The starting design was an 82-residue helical minibinder, modelled against a tetratricopeptide repeat protein from Actinomycetota, or possibly one domain of that protein.

Target sequence: MYEWYTRGLELLRSGSASAALQLLIRAADAEPGSHSIREALGRAQFGARLFGEAAESFRGIVEEEPAEDYARFGLGLALSRMGDLEGAVEHLALAAAMRPDNQDYTRALRHARATLESRRRPTPDAEERDEGQ

Starting binder sequence: MESAEEILIRINSSLMRRFLRLLNSNPSPISDSSLEAFLKLFRRIAKTVNKIFGNSPEVDEIDDKFEDKAKREYREYKKRLR

A model of the two together, with the target as the first chain:
């Protein structure tokens, strides 16, 4: 069980998210209450582009420990990839508030805010008429 | 539908639980500087919640209550050390 977790983390570090996922599912089944394993599972799901599953893994941690900054950061990233930019900004802002010196958190927040703002601002020089409509 | 107040209470209750667990450790790693770091953290989270949801006197009052509780618990801990 600890071997599956340790090997899963090594595979994540080497960029083999799909292989890590297989081991981390088994580790999570063996210790369903472990936030460390659930976090690693969420990371593997995110790397495998399973963003819905990643969001649920990180949300589970956040619901049990609302001040877990990394899980909240992971949740925000997963929500961003799912197109829920308002949810992403909320969670990323709270993670950055918990760790203001973490450059990954503040960078992710900045990017999510910029993306959300660009979707809310139509281009003024779009092809359609500016005057009639 | 989680309100600004509900979010702040959930996060700060989790932080308070962590603070009290550390404070009641034997020996406790909590000092004057550690207390100040926790108070700054409470304030920063309340400020962020106000930025997300708009300023609210209720959010500010919740933060004041958590800060006051942390200060009271630290004072009681220091009395026990005598």
């Amino acid at each position: 069980m600890y071997e599956w977790y340790t090997r899963g983390l090594e595979l994540l570090r080497s960029g083999s998210a799909s292989a890590a996922l297989q081991l981390l599912i088994r580790a999570a089944d063996a210790e369903p209450g472990s936030h460390s394993i659930r976090e690693a599972l969420g990371r593997a799901q995110f790397g495998a582009r399973l963003f819905g599953e990643a969001a649920e893994s990180f949300r589970g941690i956040v619901e049990e420990e609302p001040a877990e900054d990394y899980a909240r950061f992971g949740l925000g990233l997963a929500l961003s990839r799912m197109g829920d930019l308002e949810g992403a900004v909320e969670h990323l802002a709270l993670a950055a508030a918990m760790r203001p010196d973490n450059q990954d958190y503040t960078r992710a927040l900045r990017h999510a805010r910029a993306t959300l703002e660009s979707r809310r601002r139509p281009t003024p020089d779009a092809e359609e008429r500016d005057e009639g409509q | 539908m989680e309100s600004a107040e509900e979010i702040l209470i959930r996060i700060n209750s989790s932080l308070m639980r962590r603070f009290l667990r550390l404070l009641n450790s034997n020996p406790s790693p909590i000092s004057d500087s550690s207390l100040e770091a926790f108070l700054k953290l409470f304030r920063r989270i309340a400020k962020t919640v106000n930025k997300i949801f708009g300023n609210s006197p209720e959010v500010d009052e919740i933060d004041d209550k958590f800060e006051d509780k942390a200060k009271r618990e630290y004072r009681e801990y220091k009395k026990r050390l005598r």

The binder rested on the target through its first two helices. Helix 1 lay along an acidic target loop, where binder Arg10 packed on Pro66, Ser14 hydrogen-bonded to Glu65, Leu15 met Ala67, and Arg18 formed a salt bridge with Glu68. Binder Ile11 reached from target Pro66 across to Leu94 and Met98.

Helix 2 covered a largely nonpolar stretch of target helix. Binder Leu41 sat on Met98, Thr48 on Ala93, Leu94 and Ala97, and Ile52 on Glu90 and Leu94. Binder Arg44 hydrogen-bonded to the backbone of target Ala97 and leaned against that residue and Pro100.

All structures, and all verdicts on whether an edit helped binding, came from computation rather than measurement.

## Design 1: R18Q

Had R18Q been adopted, the target would have been held far more weakly, according to the prediction. Binder Arg18 had paired with target Glu68, whereas the glutamine design found no reliable placement. Glutamine is shorter and uncharged, so it probably could not replace arginine's attraction to this acidic loop. The starting design remained the running best.

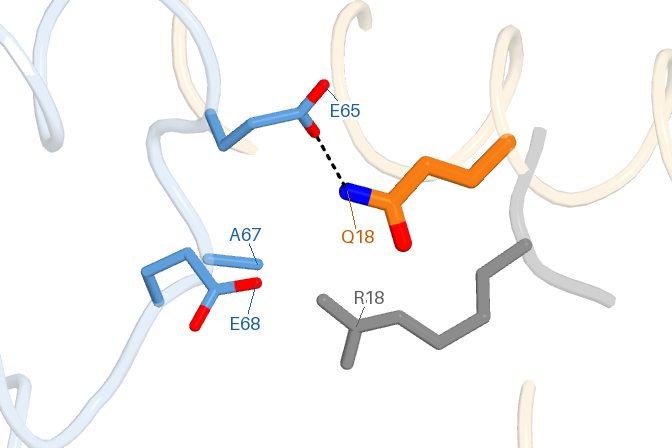
R18Q near target Glu65, Ala67 and Glu68, with the old side chain in gray, the new one in orange and target residues in blue. In every panel, a dashed line is a polar contact in that particular model; the text counts only contacts that most of the models share.

## Design 2: S14N

With S14N in place, predicted binding fell steeply. Binder Ser14 had hydrogen-bonded to target Glu65, and with asparagine the complex could not be modelled with confidence. An amide can also donate hydrogen bonds, but it needs more room than a hydroxyl and may have fitted poorly so close to the loop. Serine stayed.

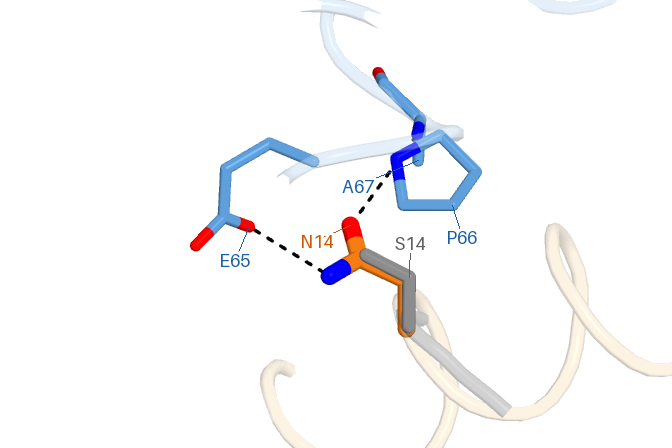
S14N beside target Glu65, Pro66 and Ala67.

## Design 3: I7V/R17L/F53L

With I7V/R17L/F53L, the binder was expected to bind less tightly. At binder position 7, isoleucine had grazed target Glu90 and Leu94, while valine grazed only Leu94. Binder Arg17 had brushed target Glu65, and leucine made no lasting contact there. Binder Leu53, like the phenylalanine before it, scarcely reached target Glu90. Small losses at the rim may have added up, but no single edit could be blamed, and none was kept.

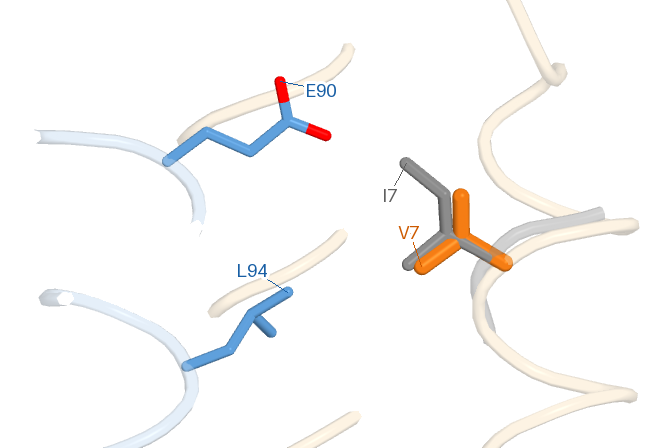
I7V with target Glu90 and Leu94.

## Design 4: R10D/R18Q/N24A

Adopting R10D/R18Q/N24A would have greatly loosened the predicted hold on the target. No dependable arrangement emerged. Binder Arg10 had packed on target Pro66 and Arg18 had paired with Glu68, while binder Asn24 had no stable contact. Aspartate at position 10 might have been repelled by the loop's glutamates, but R18Q alone had already caused a large loss. The set was discarded.

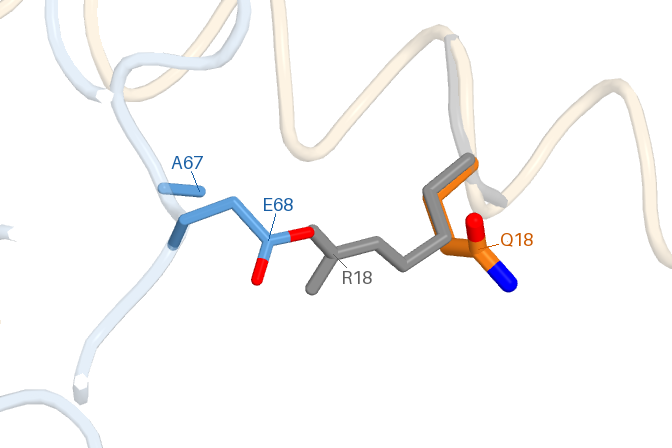
R18Q near target Ala67 and Glu68, with the variant laid onto the earlier design's pose.

## Design 5: R10T

With R10T in place, computed binding fell. Binder Thr10 still packed on target Pro66, as arginine had, so the contacts did not explain the decline. Threonine's smaller nonpolar surface may have covered the proline ring less well. Arginine was retained.

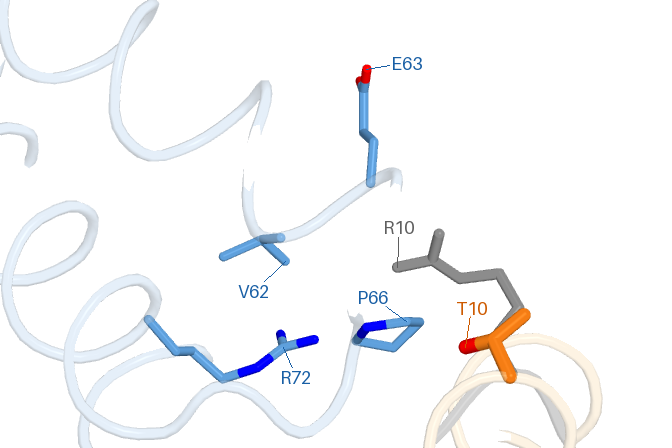
R10T among target Val62, Glu63, Pro66 and Arg72.

## Design 6: R17K/R18Y/L41V

With R17K/R18Y/L41V, the binder was expected to bind much less tightly. Its position on the target became uncertain. The edits replaced binder Arg17, which had skimmed target Glu65, binder Arg18, the partner of Glu68, and binder Leu41, which had rested on Met98. Lysine preserved a positive charge and tyrosine did not, making position 18 a plausible but unisolated cause. None was carried forward.

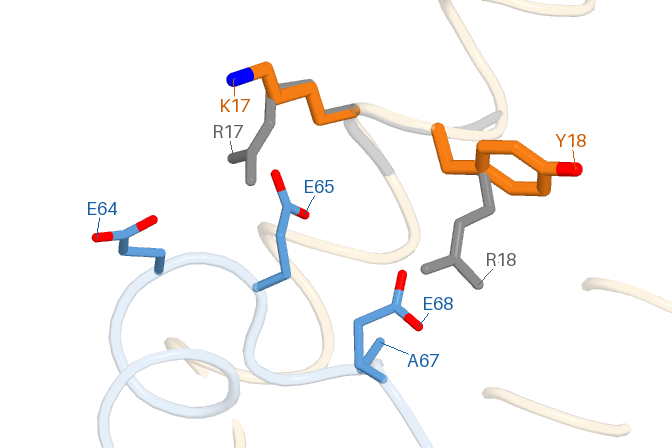
R18Y and R17K near target Glu64, Glu65, Ala67 and Glu68, with the variant laid onto the earlier design's pose.

## Design 7: F53Y

If F53Y were adopted, the model indicated, the target would be held more tightly. Binder Phe53 had only skirted target Glu90, whereas tyrosine packed against it and formed a hydrogen bond. The added hydroxyl evidently gave the ring a polar tip suited to a carboxylate. This design became the running best.

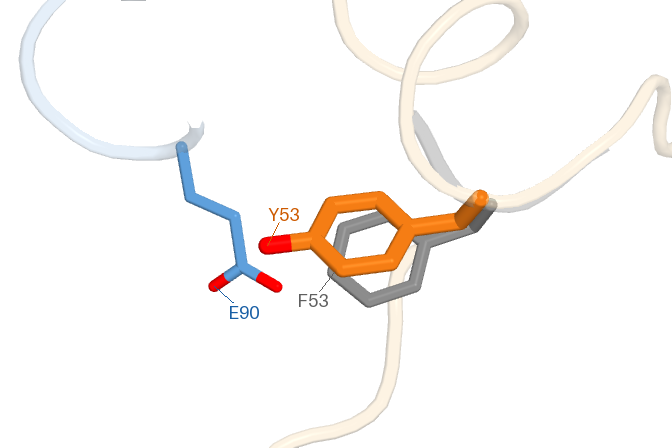
F53Y beside target Glu90.

## Design 8: I52L

With I52L in place, predicted binding rose. In the running best, binder Ile52 packed on target Glu90, Ala93 and Leu94, and leucine met the same residues. The gain therefore had no obvious source in the contacts. Leucine branches farther from the backbone and generally suits helices better, either of which might have improved the fit. It joined Tyr53 in the new running best.

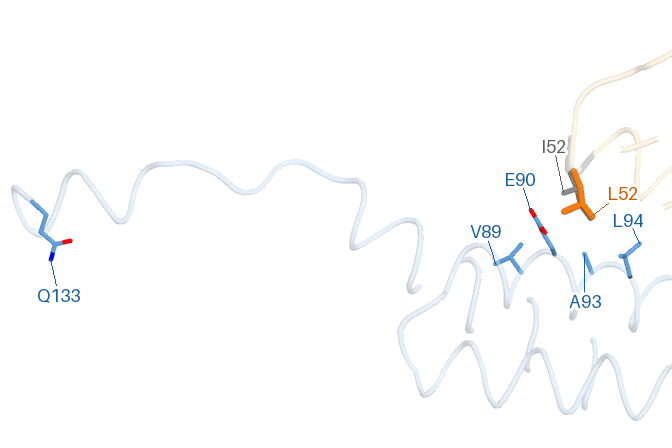
I52L with target Val89, Glu90, Ala93, Leu94 and Gln133.

## Design 9: R18Q

With R18Q, now made on the updated binder, binding was again expected to be far weaker. Here binder Arg18 only grazed target Ala67 and Glu68, and glutamine kept just the touch on Ala67. So small a change in contact hardly accounted for the loss, which suggested that the charge mattered even without a steady salt bridge. Arginine stayed.

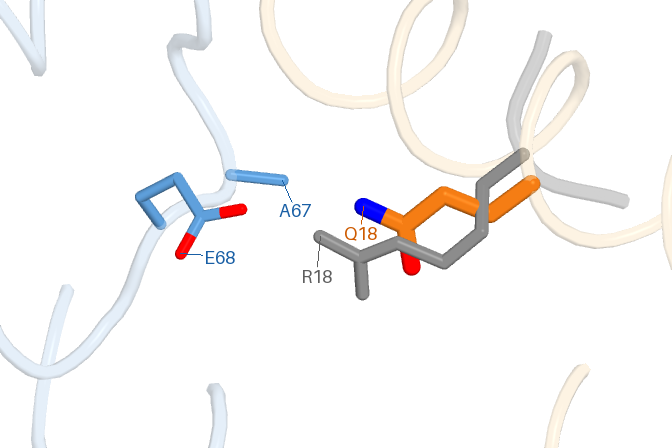
R18Q beside target Ala67 and Glu68.

## Design 10: L52M

Had L52M been adopted, the modelled grip on the target would have been much weaker. Binder Met52 kept leucine's packing on target Glu90 and Leu94 but lost Ala93, and binder Thr48 lost its packing on Leu94. A flexible, unbranched chain apparently filled this site less well than either branched one. Leucine was retained.

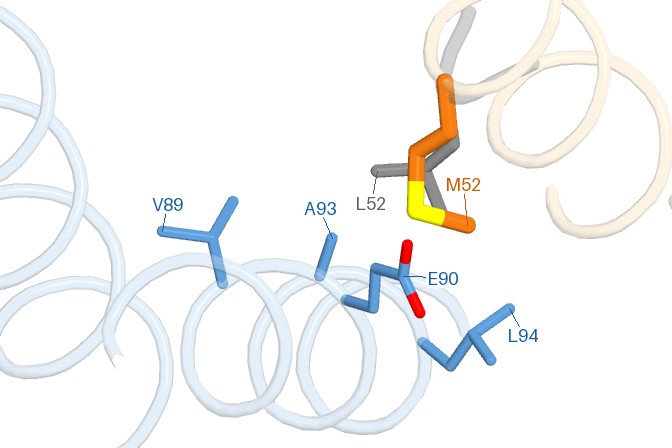
L52M against target Val89, Glu90, Ala93 and Leu94.

## Design 11: Y53I

With Y53I in place, computed binding dropped sharply. Binder Tyr53 had both packed on and hydrogen-bonded to target Glu90, which isoleucine hardly reached. Binder Ile45 gained packing on target Met98, but binder Arg10 lost Pro66 and a hydrogen bond it had acquired to the Glu63 backbone. These distant changes suggested that the binder had shifted once its hold on Glu90 was gone. The edit was dropped.

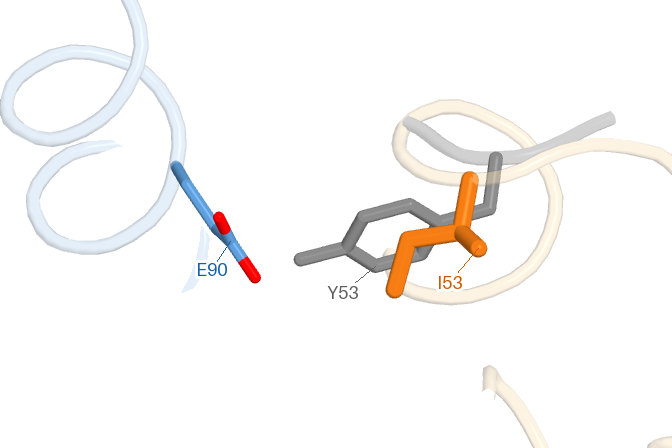
Y53I near target Glu90.

## Design 12: R10I

With R10I, the binder was expected to bind about as tightly as the running best. Binder Ile10 gave up arginine's hydrogen bond to the backbone of target Glu63 but still packed on Pro66, while binder Ile11 lost its packing on that proline. Set beside the earlier threonine design, this suggested that enough nonpolar surface could substitute for arginine, although the two were tested on different backgrounds. Arg10 remained.

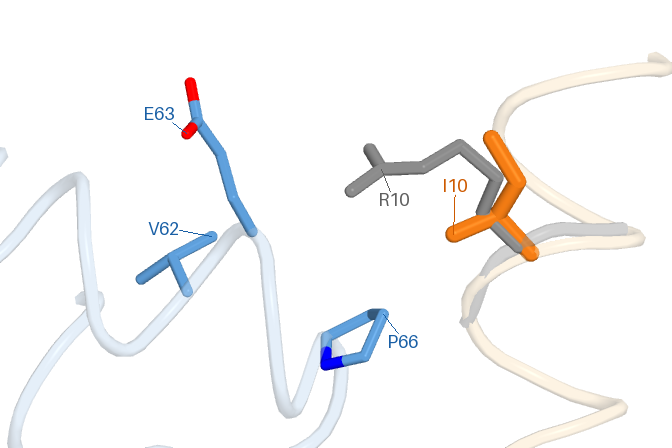
R10I with target Val62, Glu63 and Pro66.

## Design 13: I45F

Taking up I45F would have left the target far more weakly held in the prediction. Binder Ile45 had lightly touched target Ala97 and Met98, and phenylalanine packed on both as well as Leu94. However, binder Ile11 lost its packing on Met98, and binder Thr48 its packing on Leu94. The bulky ring seemed to make its contacts by displacing its neighbours, and it was not kept.

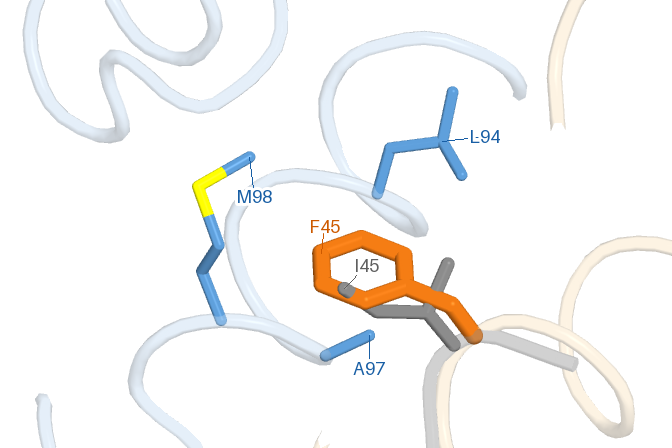
I45F against target Leu94, Ala97 and Met98.

## Design 14: I9A/L41T/E58G

With I9A/L41T/E58G in place, predicted binding rose. Binder positions 9 and 58 had no persistent target contact before or after. Binder Leu41 had packed on target Met98, whereas threonine only brushed Ala97 and Met98, and binder Ile45 now packed on Met98 instead. The smaller residue may have let helix 2 settle differently, but the credit could not be assigned to one edit. All three entered the new running best.

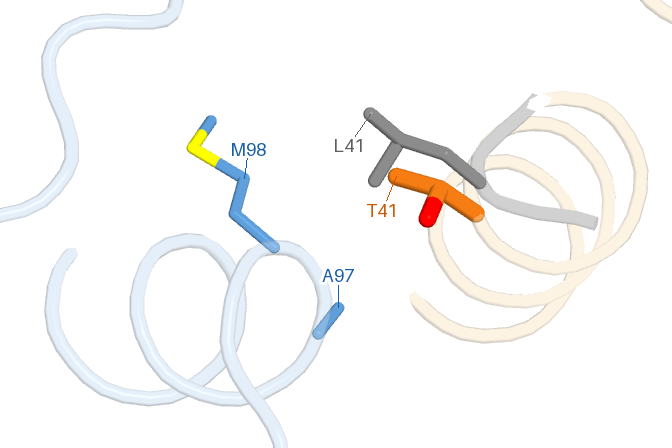
L41T near target Ala97 and Met98.

## Design 15: M1P

With M1P, the binder was expected to bind about as tightly as before. Neither methionine nor proline at the binder's amino terminus made lasting contact with the target, consistent with a position outside the interface. The running best was unchanged.

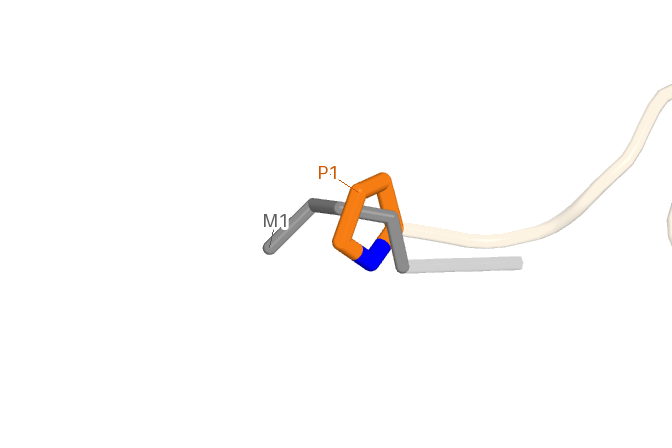
M1P, with no target residue close enough to be drawn.

## Design 16: S3R

Had S3R been adopted, the target would have been held about equally tightly in the model. Binder Ser3 had no regular partner, while arginine formed a salt bridge with target Glu90. An exposed ion pair from a loop may barely repay the cost of shedding water and fixing a long side chain. The edit was not carried forward.

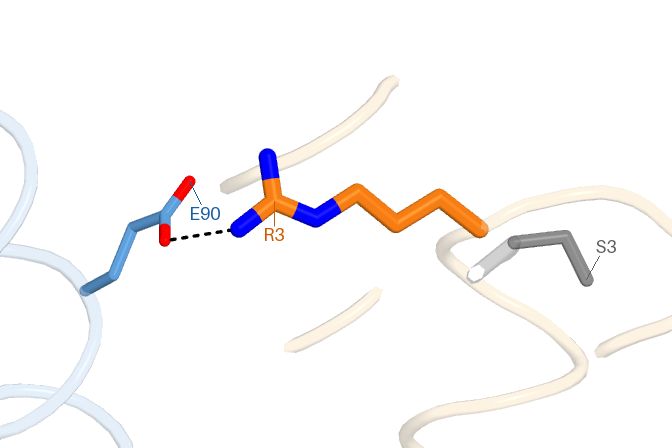
S3R with target Glu90.

## Design 17: V49I

With V49I in place, computed binding stayed roughly level. Binder Val49 had just reached target Leu94, and the larger isoleucine packed on it. Other binder residues already covered that leucine, perhaps leaving little to gain. Valine stayed.

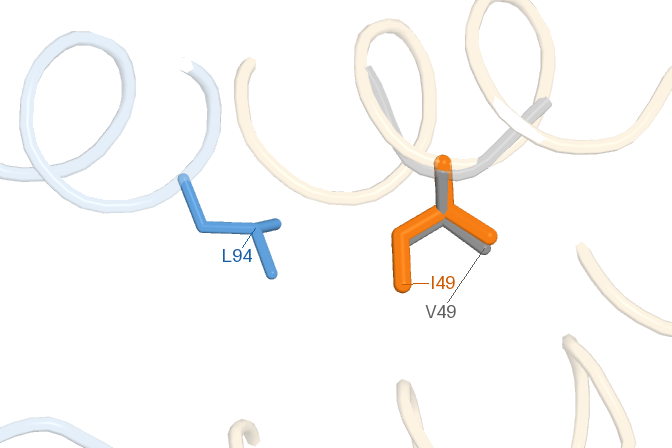
V49I beside target Leu94.

## Design 18: Y53F

With Y53F, the binder was expected to bind less tightly. Binder Phe53 still packed on target Glu90 but could not make tyrosine's hydrogen bond, and new packing of binder Arg18 on target Ala67 did not compensate. Since only the hydroxyl was removed, this reversal supported its role in the earlier gain. Tyrosine was retained.

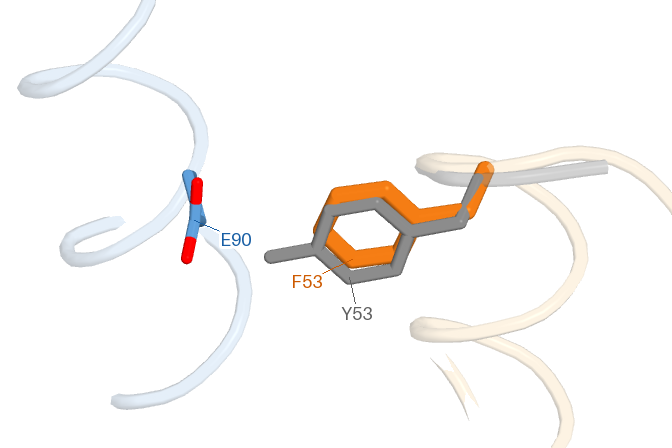
Y53F against target Glu90.

## Design 19: S14R/L52D/Y53D

Adopting S14R/L52D/Y53D would have severely weakened the predicted hold on the target. The design had no trustworthy bound pose. Binder Ser14 had bonded to target Glu65 and packed on Ala67, Leu52 had covered Glu90, Ala93 and Leu94, and Tyr53 had bonded to and packed on Glu90. Arginine may have crowded the loop, while the aspartates would have brought negative charge to a glutamate and a nonpolar patch. Their effects could not be separated, and all were discarded.

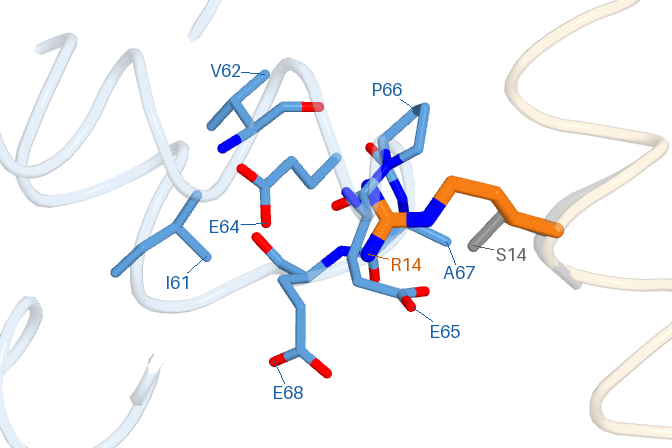
S14R near target Ile61, Val62 and Glu64 through Glu68, with the variant laid onto the earlier design's pose.

## The resulting binder

The best design overall was design 14, which differed from the start by I9A/L41T/I52L/F53Y/E58G. It was predicted to bind far more tightly than the starting design, with a confidently modelled interface.

Final binder sequence: MESAEEILARINSSLMRRFLRLLNSNPSPISDSSLEAFLKTFRRIAKTVNKLYGNSPGVDEIDDKFEDKAKREYREYKKRLR

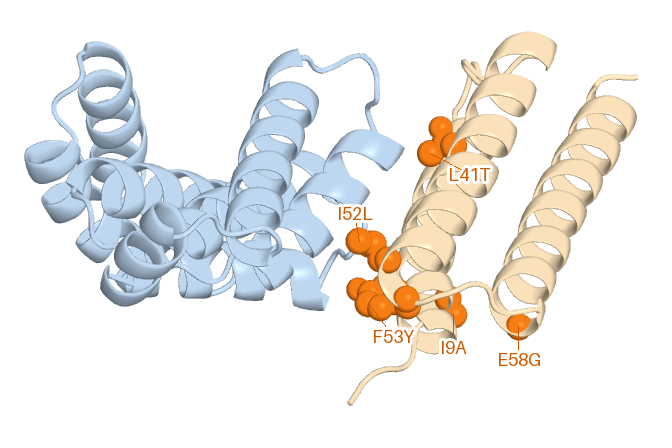
The whole final complex, with the target in pale blue, the binder in pale orange and the side chains that differ from the start as orange spheres.

Along the target's acidic loop, the predictions favored a small hydroxyl at binder position 14 to bond with Glu65, and arginine at position 18. In the final model, binder Arg18 bonded to the backbone of target Ala67, binder Leu15 packed on that alanine, and binder Arg17 paired with Glu65. Binder position 10 accepted arginine or isoleucine over target Pro66.

On the target helix, the predictions favored closely fitted side chains of moderate size. Binder Ile11, Ile45, Thr48 and Leu52 shared the surface formed by target Ala93, Leu94, Ala97 and Met98, while binder Arg44 bonded to the Ala97 backbone and packed on Pro100. Leucine was the preferred shape at binder position 52, and tyrosine at position 53 offered target Glu90 both a ring and a hydrogen-bond donor.

The predictions argued against removing the charge at binder position 18, enlarging Ser14, or placing threonine at 10, phenylalanine at 45 or methionine at 52. They also disfavored giving up tyrosine at 53. Designs that brought acidic residues near the target's glutamates fared badly, though always alongside other edits. Extra contacts at binder positions 3 and 49 brought no clear predicted gain.